# Substitutions in an antibody Fv against mercuric reductase

Target sequence, from bacterial mercuric reductase: MTIELTVSGMSCGGCAASLQKALLAQPAVSTASVDFASSKAVIESELSKAELIALIEAKGFSAS

Starting Fv, with each chain numbered sequentially: VH: QVQLVQSGAEVKKPGASVKVSCKAFGYTFTKHLLHWVRQAPGQGLEWVGWIDPETGDANYAQKFQGRVTMTRDTSISTAYMELSRLRSDDTAVYYCARWDAERLVIDIWGQGTMVTVSS VL: DIQMTQSPSSVSASVGDRVTIACRASESIDKYGNWYQQRPGKAPQLLIYAADNLESGVPSRFSGSGSGTDFTLTINSLQPEDFATYYCQQNYDLPLTFGGGTKLEIK

Modelled complex:
Amino acid sequence: MTIELTVSGMSCGGCAASLQKALLAQPAVSTASVDFASSKAVIESELSKAELIALIEAKGFSAS
Amino acid sequence: QVQLVQSGAEVKKPGASVKVSCKAFGYTFTKHLLHWVRQAPGQGLEWVGWIDPETGDANYAQKFQGRVTMTRDTSISTAYMELSRLRSDDTAVYYCARWDAERLVIDIWGQGTMVTVSS
Amino acid sequence: DIQMTQSPSSVSASVGDRVTIACRASESIDKYGNWYQQRPGKAPQLLIYAADNLESGVPSRFSGSGSGTDFTLTINSLQPEDFATYYCQQNYDLPLTFGGGTKLEIK
Repeated sequence: MTIELTVSGMSCGGCAASLQKALLAQPAVSTASVDFASSKAVIESELSKAELIALIEAKGFSAS
Repeated sequence: QVQLVQSGAEVKKPGASVKVSCKAFGYTFTKHLLHWVRQAPGQGLEWVGWIDPETGDANYAQKFQGRVTMTRDTSISTAYMELSRLRSDDTAVYYCARWDAERLVIDIWGQGTMVTVSS
Repeated sequence: DIQMTQSPSSVSASVGDRVTIACRASESIDKYGNWYQQRPGKAPQLLIYAADNLESGVPSRFSGSGSGTDFTLTINSLQPEDFATYYCQQNYDLPLTFGGGTKLEIK
């Protein structure tokens, strides 16, 4: 299942790369792409939207 | 001139809450994320979290989760940080600081608000 | 979390001296190392951003260098107003983290 989220709070220079790495480290995540310019995360996983938002918020961002 | 002006010093007892304000001047308040950073007396600097003044979205460092709330009122260009269940090691100067997304840096700091927590 | 290790913790120097302060990140922060000056009782002020860019109004005797994990701040020909505490700071990743500070004192 592929979910697209808008990420806010990317207030650091490596924020997008760091978030992408954290998402890909999850066993349930098959693919993740985080784009700084568009503020979008596109994630293919077995996780729900709410679970993905919780992971993104644990990294220090906000998602919707 | 770009400036962040914070509320005055606070003295609180353990278990109380404090709310610090940060008013922006000289720039469009909603165009810049704000960070909050604290400094215990004689110590270094510790990040508390960020708020997006446009949306009200915020996120907090793990040690403050459940005790801190960041809000804003865009009509008066003012951000707030509220810290609850205060304890003596929360004694610090609390700063708001502006994020500049073009230079990717915190460029402007408020003057700081001293919060003293003592019995 | 990215730890910023700053050295020395204090320096005693004279007006006119050259001082170098080092900062090491626990993992690569690319170019995203910044330097702040803090005078006693005052808020930090930005000196250097993205390793080597001088903030507007900062005297040219300040310079920064580095990338990856190792960063330095250099002050050529110290002036009386330079006696303060200096912090490195990374903004590569959240949480934002600061070095422990270097207090520069007059000899």

All structures and outcomes here are computed predictions, and none has been confirmed by experiment.

## Round 1: VH L33Y

What happens when a tyrosine replaces Leu33 in CDR-H1?

Prediction: The variant is expected to be a stronger binder than the start and becomes the best design so far. VH Leu33 rests against target Gly9 and Ser11. Tyrosine keeps those contacts, reaches target Met10 and hydrogen bonds to the Gly9 backbone. Glycine leaves its backbone accessible, so a flat ring with a polar tip probably suits this loop.

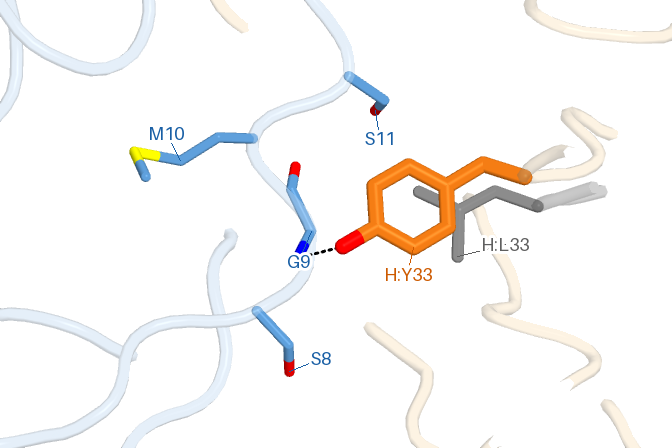
VH L33Y is shown near target Gly9, Met10 and Ser11, with the old side chain gray, the new one orange and target residues blue. Dashes in these pictures mark polar contacts in a single prediction; a bond that most other predictions lack is treated as absent in the text.

## Round 2: VL L94S

How does a serine fare in place of Leu94 in CDR-L3?

Prediction: This design is expected to be a much weaker binder than the best design so far, so leucine stays. VL Leu94 lies against target Cys12, Gly60 and Phe61. With serine, the complex cannot be modelled reliably, leaving no new contacts to inspect. A short, polar side chain plausibly fails to cover this largely nonpolar patch.

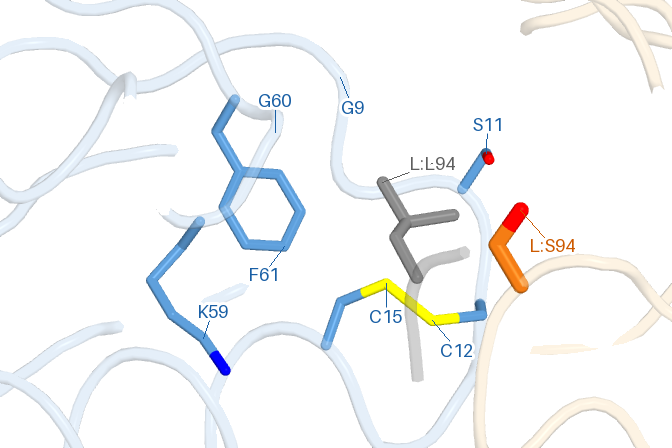
VL L94S is shown with target Cys12, Cys15, Gly60 and Phe61.

## Round 3: VL L94Q

What does glutamine do at the same position?

Prediction: A weaker binder is expected, and leucine is kept. VL Gln94 trades leucine's packing for hydrogen bonds to target Ser11 and the Gly9 backbone. Nearby, VH His35 loses its bond to target Ser11, while VH Trp50 gains one there but loses its contact with target Ser8 and its bond to Gly60. The new polar contacts apparently do not repay the lost packing.

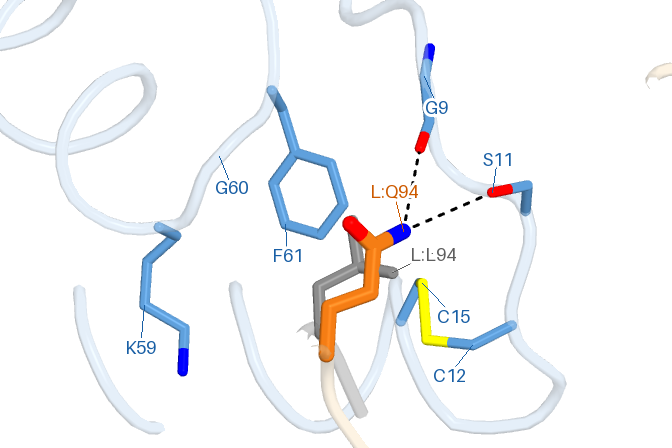
VL L94Q appears beside target Gly9, Ser11, Gly60 and Phe61.

## Round 4: VH L104S + VL Y92H

What follows from pairing a serine in CDR-H3 with a histidine in CDR-L3?

Prediction: The pair is expected to give a weaker binder, and neither substitution is kept. VH Leu104 contacts target Gly13 and Phe36, whereas serine only grazes Gly13. VL His92 preserves tyrosine's packing on target Gly14 and its backbone bonds to Gly14 and Cys15, but neighbouring VL Asp93 loses its salt bridge to target Lys59. Either loss could matter, and the two substitutions cannot be judged separately.

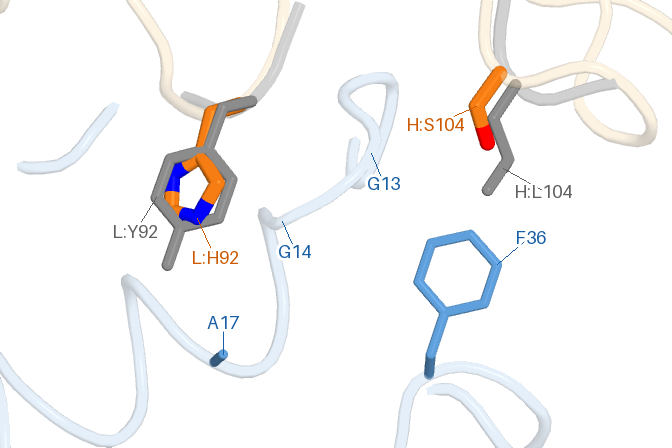
VH L104S + VL Y92H is shown with target Gly13, Gly14, Ala17 and Phe36.

## Round 5: VH W99K

How does the design respond to lysine in place of Trp99 in CDR-H3?

Prediction: It is expected to be a weaker binder, so lysine is dropped. VH Trp99 covers target Ser11 and Cys12. Lysine touches Ser11 and bonds to its backbone but gives up Cys12. Meanwhile VH His35 loses its hydrogen bonds to target Ser11, and VH Trp50 shifts from target Ser8 to Ser11. One possible cost is a positive charge in the interface without an acidic partner.

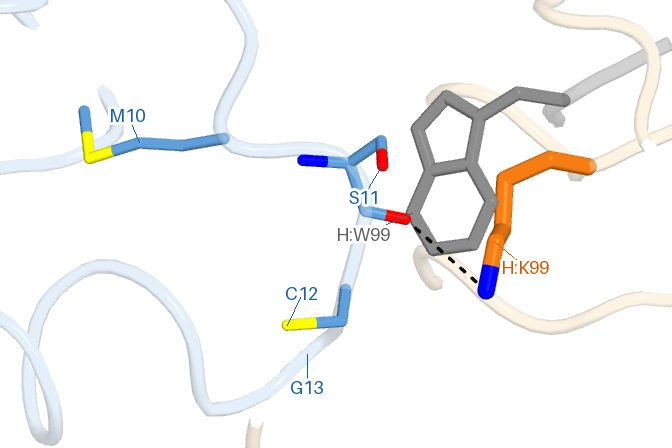
VH W99K is drawn beside target Met10, Ser11, Cys12 and Gly13.

## Round 6: VH W50Y

What comes of exchanging one aromatic residue for another in CDR-H2?

Prediction: The result is expected to be a much weaker binder, and tryptophan remains. VH Trp50 spans target Ser8, Gly9, Phe61 and Ser62 and hydrogen bonds to the Gly60 backbone. The tyrosine variant has no dependable placement on the target. Its smaller ring and differently positioned donor may be unable to bridge these two stretches of the target chain.

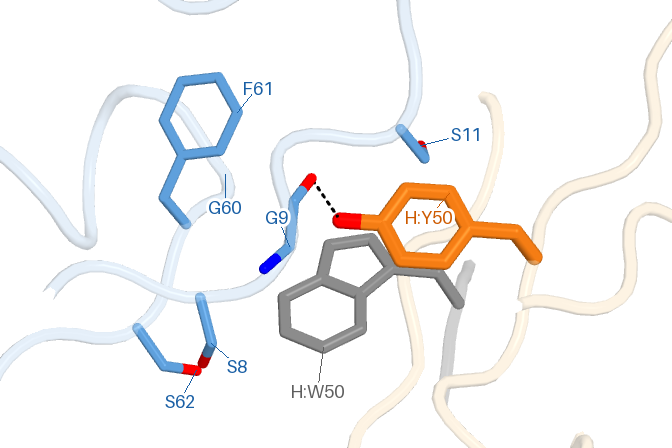
VH W50Y is shown among target Ser8, Gly9, Gly60, Phe61 and Ser62.

## Round 7: VH Y33V + VL Y32F

What if the tyrosines at these CDR-H1 and CDR-L1 positions become valine and phenylalanine?

Prediction: This variant is expected to be a weaker binder, so both tyrosines stay. VH Val33 still touches target Ser11 but loses the packing on Gly9 and Met10 and the bond to the Gly9 backbone. VL Phe32 meets target Gly13 just as tyrosine does. The contacts point toward the VH change, though this round does not isolate it.

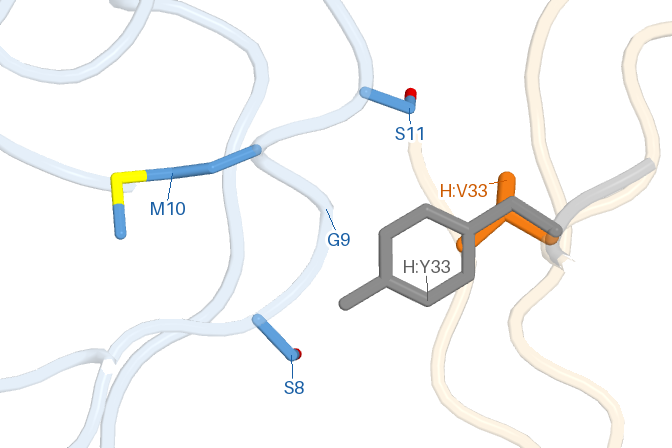
VH Y33V appears with target Ser8, Gly9, Met10 and Ser11.

## Round 8: VH W99A

What is the effect of alanine in place of Trp99 in CDR-H3?

Prediction: A stronger binder is expected, and Ala99 joins Tyr33 in the VH of the best design so far. Tryptophan's packing on target Ser11 and Cys12 disappears, and alanine makes no lasting contact. VH Trp50 and Leu104 now meet target Ser11, while VH His35 loses its bonds there and Trp50 leaves target Ser8.

Much the same rearrangement accompanies lysine, so these contacts do not explain the gain. A small, uncharged residue may relieve crowding without the cost of burying a charge.

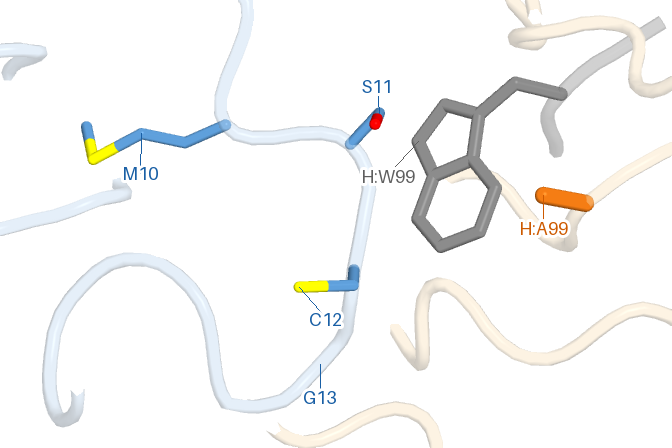
VH W99A is shown near target Met10, Ser11, Cys12 and Gly13.

## Round 9: VL Y32S

How does serine compare with Tyr32 in CDR-L1?

Prediction: The serine variant is expected to be a much weaker binder and is set aside. VL Tyr32 lies across target Gly13 and Gly14, and no trustworthy complex emerges with serine there. Glycines offer a flat surface that a ring can cover, and serine is probably too short to do the same.

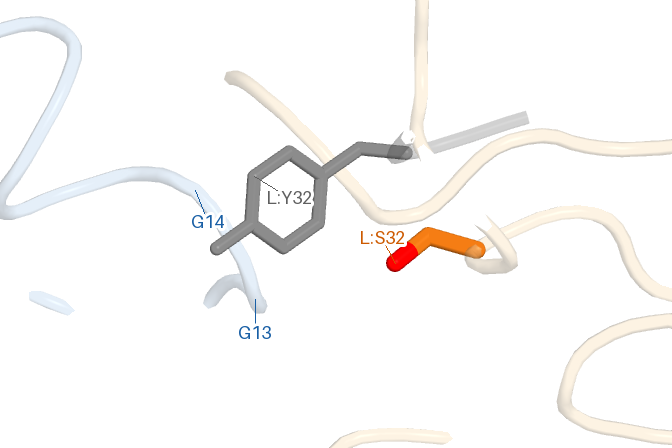
VL Y32S is drawn next to target Gly13 and Gly14.

## Round 10: VL L94S

What does serine do at this CDR-L3 position now that VH carries Ala99?

Prediction: Once again the design is expected to be a much weaker binder, and leucine stays. In this background VL Leu94 contacts target Cys12 and Cys15, while serine only brushes Cys12. VH Tyr33 picks up contact with target Met10, evidently without compensating. The same outcome in two backgrounds supports a need for nonpolar bulk here.

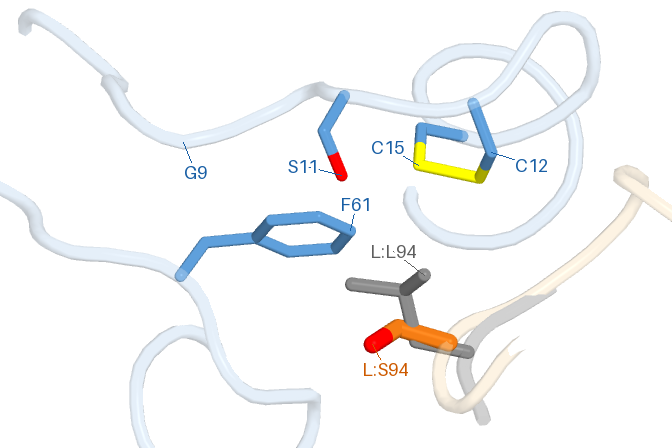
VL L94S appears with target Cys12, Cys15 and Phe61.

## Round 11: VH D57V + A99V

What happens with valine at both position 57 in CDR-H2 and position 99 in CDR-H3?

Prediction: The double variant is expected to be a stronger binder and becomes the best design so far. Just before the change, neither VH Asp57 nor Ala99 holds a steady contact. VH Val57 lightly touches target Ser8 and Ser62, and VH Val99 sits against target Ser11. VH His35 regains its hydrogen bonds to that serine as VH Trp50 and Leu104 leave it, and Trp50 returns to target Ser8.

Valine at VH 99 may fill space that alanine leaves empty without crowding the loop, but the credit belongs to the pair.

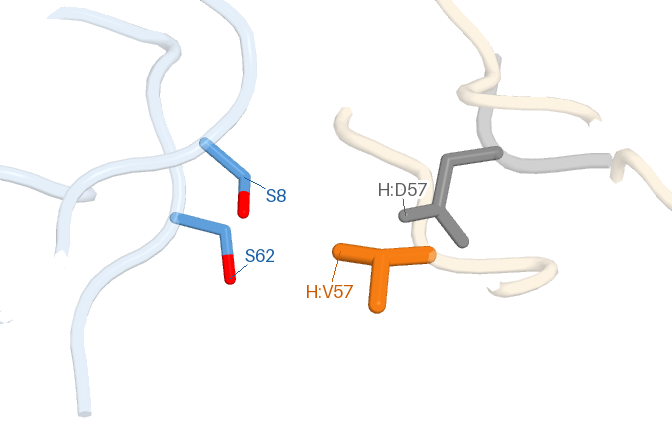
VH D57V is shown beside target Ser8 and Ser62.

## Round 12: VL Y92R

How does arginine fare in place of Tyr92 in CDR-L3?

Prediction: It is expected to make a weaker binder, so tyrosine is retained. Both residues touch target Ser18 and form a backbone bond with Cys15. Arginine replaces the packing on target Gly14 with a hydrogen bond and brings its positive charge close to target Lys21. Repulsion is a plausible cause, although other contacts also shift, with VH Val99 leaving target Ser11 and VL Leu96 leaving target Cys12.

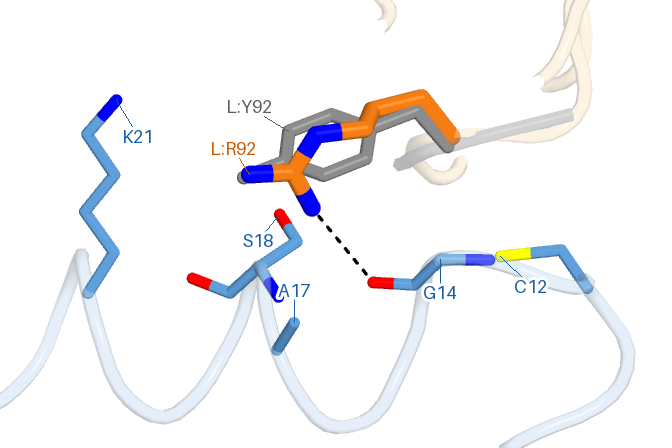
VL Y92R is drawn with target Gly14, Ala17, Ser18 and Lys21.

## Round 13: VH Y33T

What changes when threonine takes the place of Tyr33 in CDR-H1?

Prediction: A much weaker binder is expected, and tyrosine stays. VH Tyr33 packs against target Gly9 and Ser11 and bonds to the Gly9 backbone, whereas threonine scarcely reaches either residue. VH His35 and Trp50 also lose their bonds to the backbones of target Ser11 and Gly60, respectively. A hydroxyl on so short a side chain seems unable to stand in for tyrosine's.

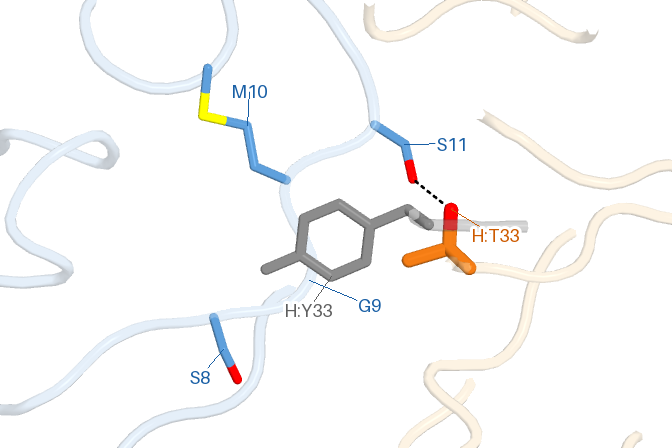
VH Y33T is shown near target Ser8, Gly9 and Ser11.

## Round 14: VH Y33V

What does valine do at this position when it is the only substitution?

Prediction: This design is also expected to be a much weaker binder and is not kept. VH Val33 retains contact with target Ser11 but loses both the packing and the hydrogen bond at Gly9. VH Trp50 also leaves target Ser62, and VL Leu96 leaves target Cys12. Leucine, threonine and valine all rank below tyrosine, suggesting that reach and hydrogen bonding matter together.

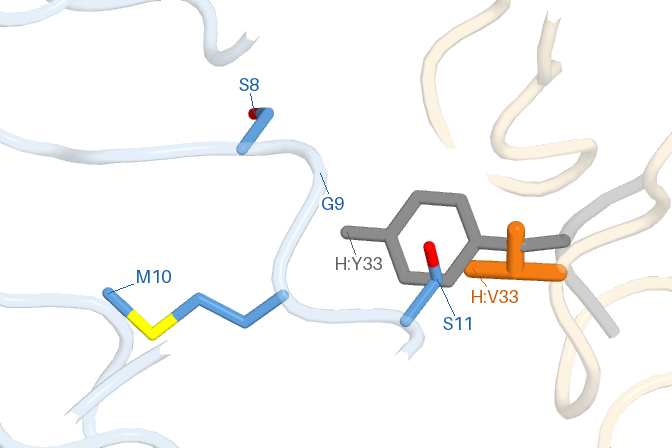
VH Y33V is drawn beside target Gly9, Met10 and Ser11.

## Round 15: VL L94M

How does methionine compare with Leu94 in CDR-L3?

Prediction: The methionine variant is expected to be a much weaker binder, so leucine remains. VL Leu94 now contacts target Cys15, Gly60 and Phe61. Methionine settles against target Cys12 and Cys15, giving up Gly60 and Phe61, and VL Tyr92 and Leu96 lose packing on target Gly14 and Cys12, respectively. Nonpolar character alone appears insufficient, and leucine's branched shape probably matters too.

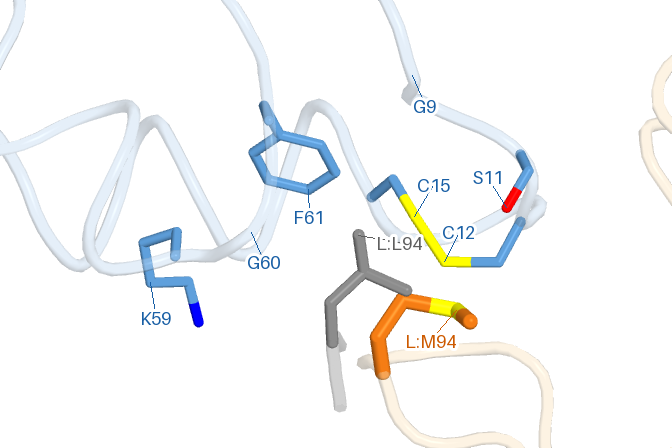
VL L94M appears among target Cys12, Cys15, Gly60 and Phe61.

## Round 16: VL Y32T + L94H

What results from a threonine in CDR-L1 together with a histidine in CDR-L3?

Prediction: The combination is expected to be a much weaker binder, and neither substitution is carried forward. VL Thr32 only skims target Gly13 and Gly14, which tyrosine covers. VL His94 keeps leucine's contacts with target Cys15 and Phe61 and hydrogen bonds to Ser11 and the Gly60 backbone. Earlier rounds argue against both a short residue at VL 32 and a polar one at VL 94, so either could be responsible.

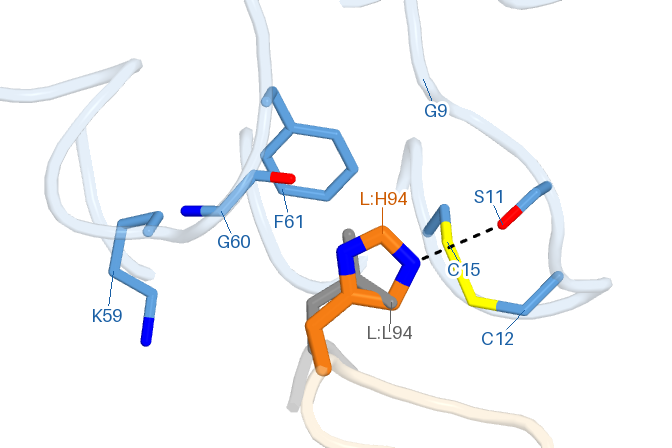
VL L94H is shown with target Ser11, Cys15, Gly60 and Phe61.

## Round 17: VL N91Y

What is the effect of tyrosine in place of Asn91 in CDR-L3?

Prediction: The variant is expected to be a weaker binder, and asparagine stays. VL Asn91 touches target Cys12 and forms backbone bonds with Gly13 and Gly14. Tyrosine preserves these and adds packing on Gly13. Around it, VH Val99 leaves target Ser11, and VL Leu94 replaces Leu96 against target Cys12. The ring may displace its neighbours, but the contacts give no clear explanation.

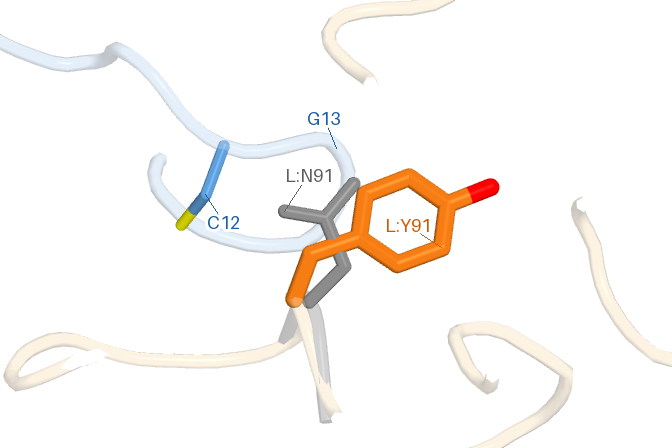
VL N91Y is drawn next to target Cys12 and Gly13.

## The best design overall: VH L33Y + D57V + W99V

The design from round 11 ranks highest and is expected to be a much stronger binder than the start, with a confidently modelled interface. Its VL is unchanged.

Its sequence: VH: QVQLVQSGAEVKKPGASVKVSCKAFGYTFTKHYLHWVRQAPGQGLEWVGWIDPETGVANYAQKFQGRVTMTRDTSISTAYMELSRLRSDDTAVYYCARVDAERLVIDIWGQGTMVTVSS VL: DIQMTQSPSSVSASVGDRVTIACRASESIDKYGNWYQQRPGKAPQLLIYAADNLESGVPSRFSGSGSGTDFTLTINSLQPEDFATYYCQQNYDLPLTFGGGTKLEIK

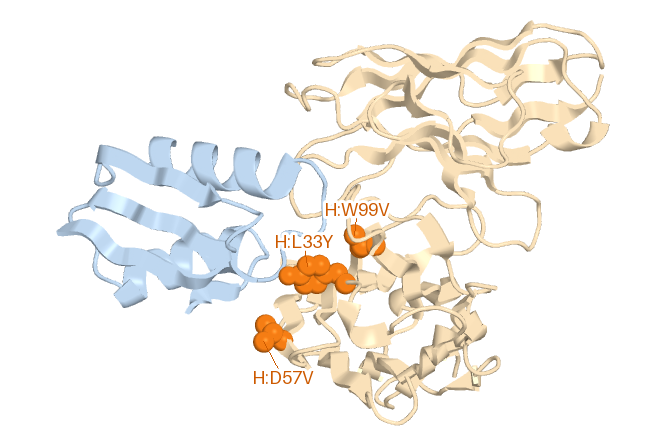
The whole complex is shown with the target pale blue, the binder pale orange and the side chains of VH L33Y + D57V + W99V as orange spheres.

## What this target wants from a binder

The predictions favor aromatic side chains over the target's glycine-rich surface. VH Tyr33 covers target Gly9 and Ser11 and bonds to the backbone, VH Trp50 bridges target Ser8 and Gly9 to the stretch from Gly60 to Ser62, and VL Tyr32 lies over target Gly13 and Gly14.

Between these rings, they favor nonpolar residues of a particular size and shape. Leucine outranks every alternative tried at VL 94, against target Cys15, Gly60 and Phe61. A small, uncharged residue suits VH 99 beside target Ser11. Support for valine at VH 57 and 99, and for VH Leu104 against target Phe36, comes only from paired substitutions.

The favored design also keeps a polar network. VH His35 bonds to target Ser11, VH Asn59 to the backbone of target Phe61, and the backbones of VL Asn91 and Tyr92 to target Gly13 through Cys15. VL Asp93 pairs with target Lys59.

The predictions disfavor shrinking the three aromatic residues, adding bulk at VL 91, placing a positive charge at VH 99 or VL 92, and trading leucine's fit at VL 94 for extra hydrogen bonds.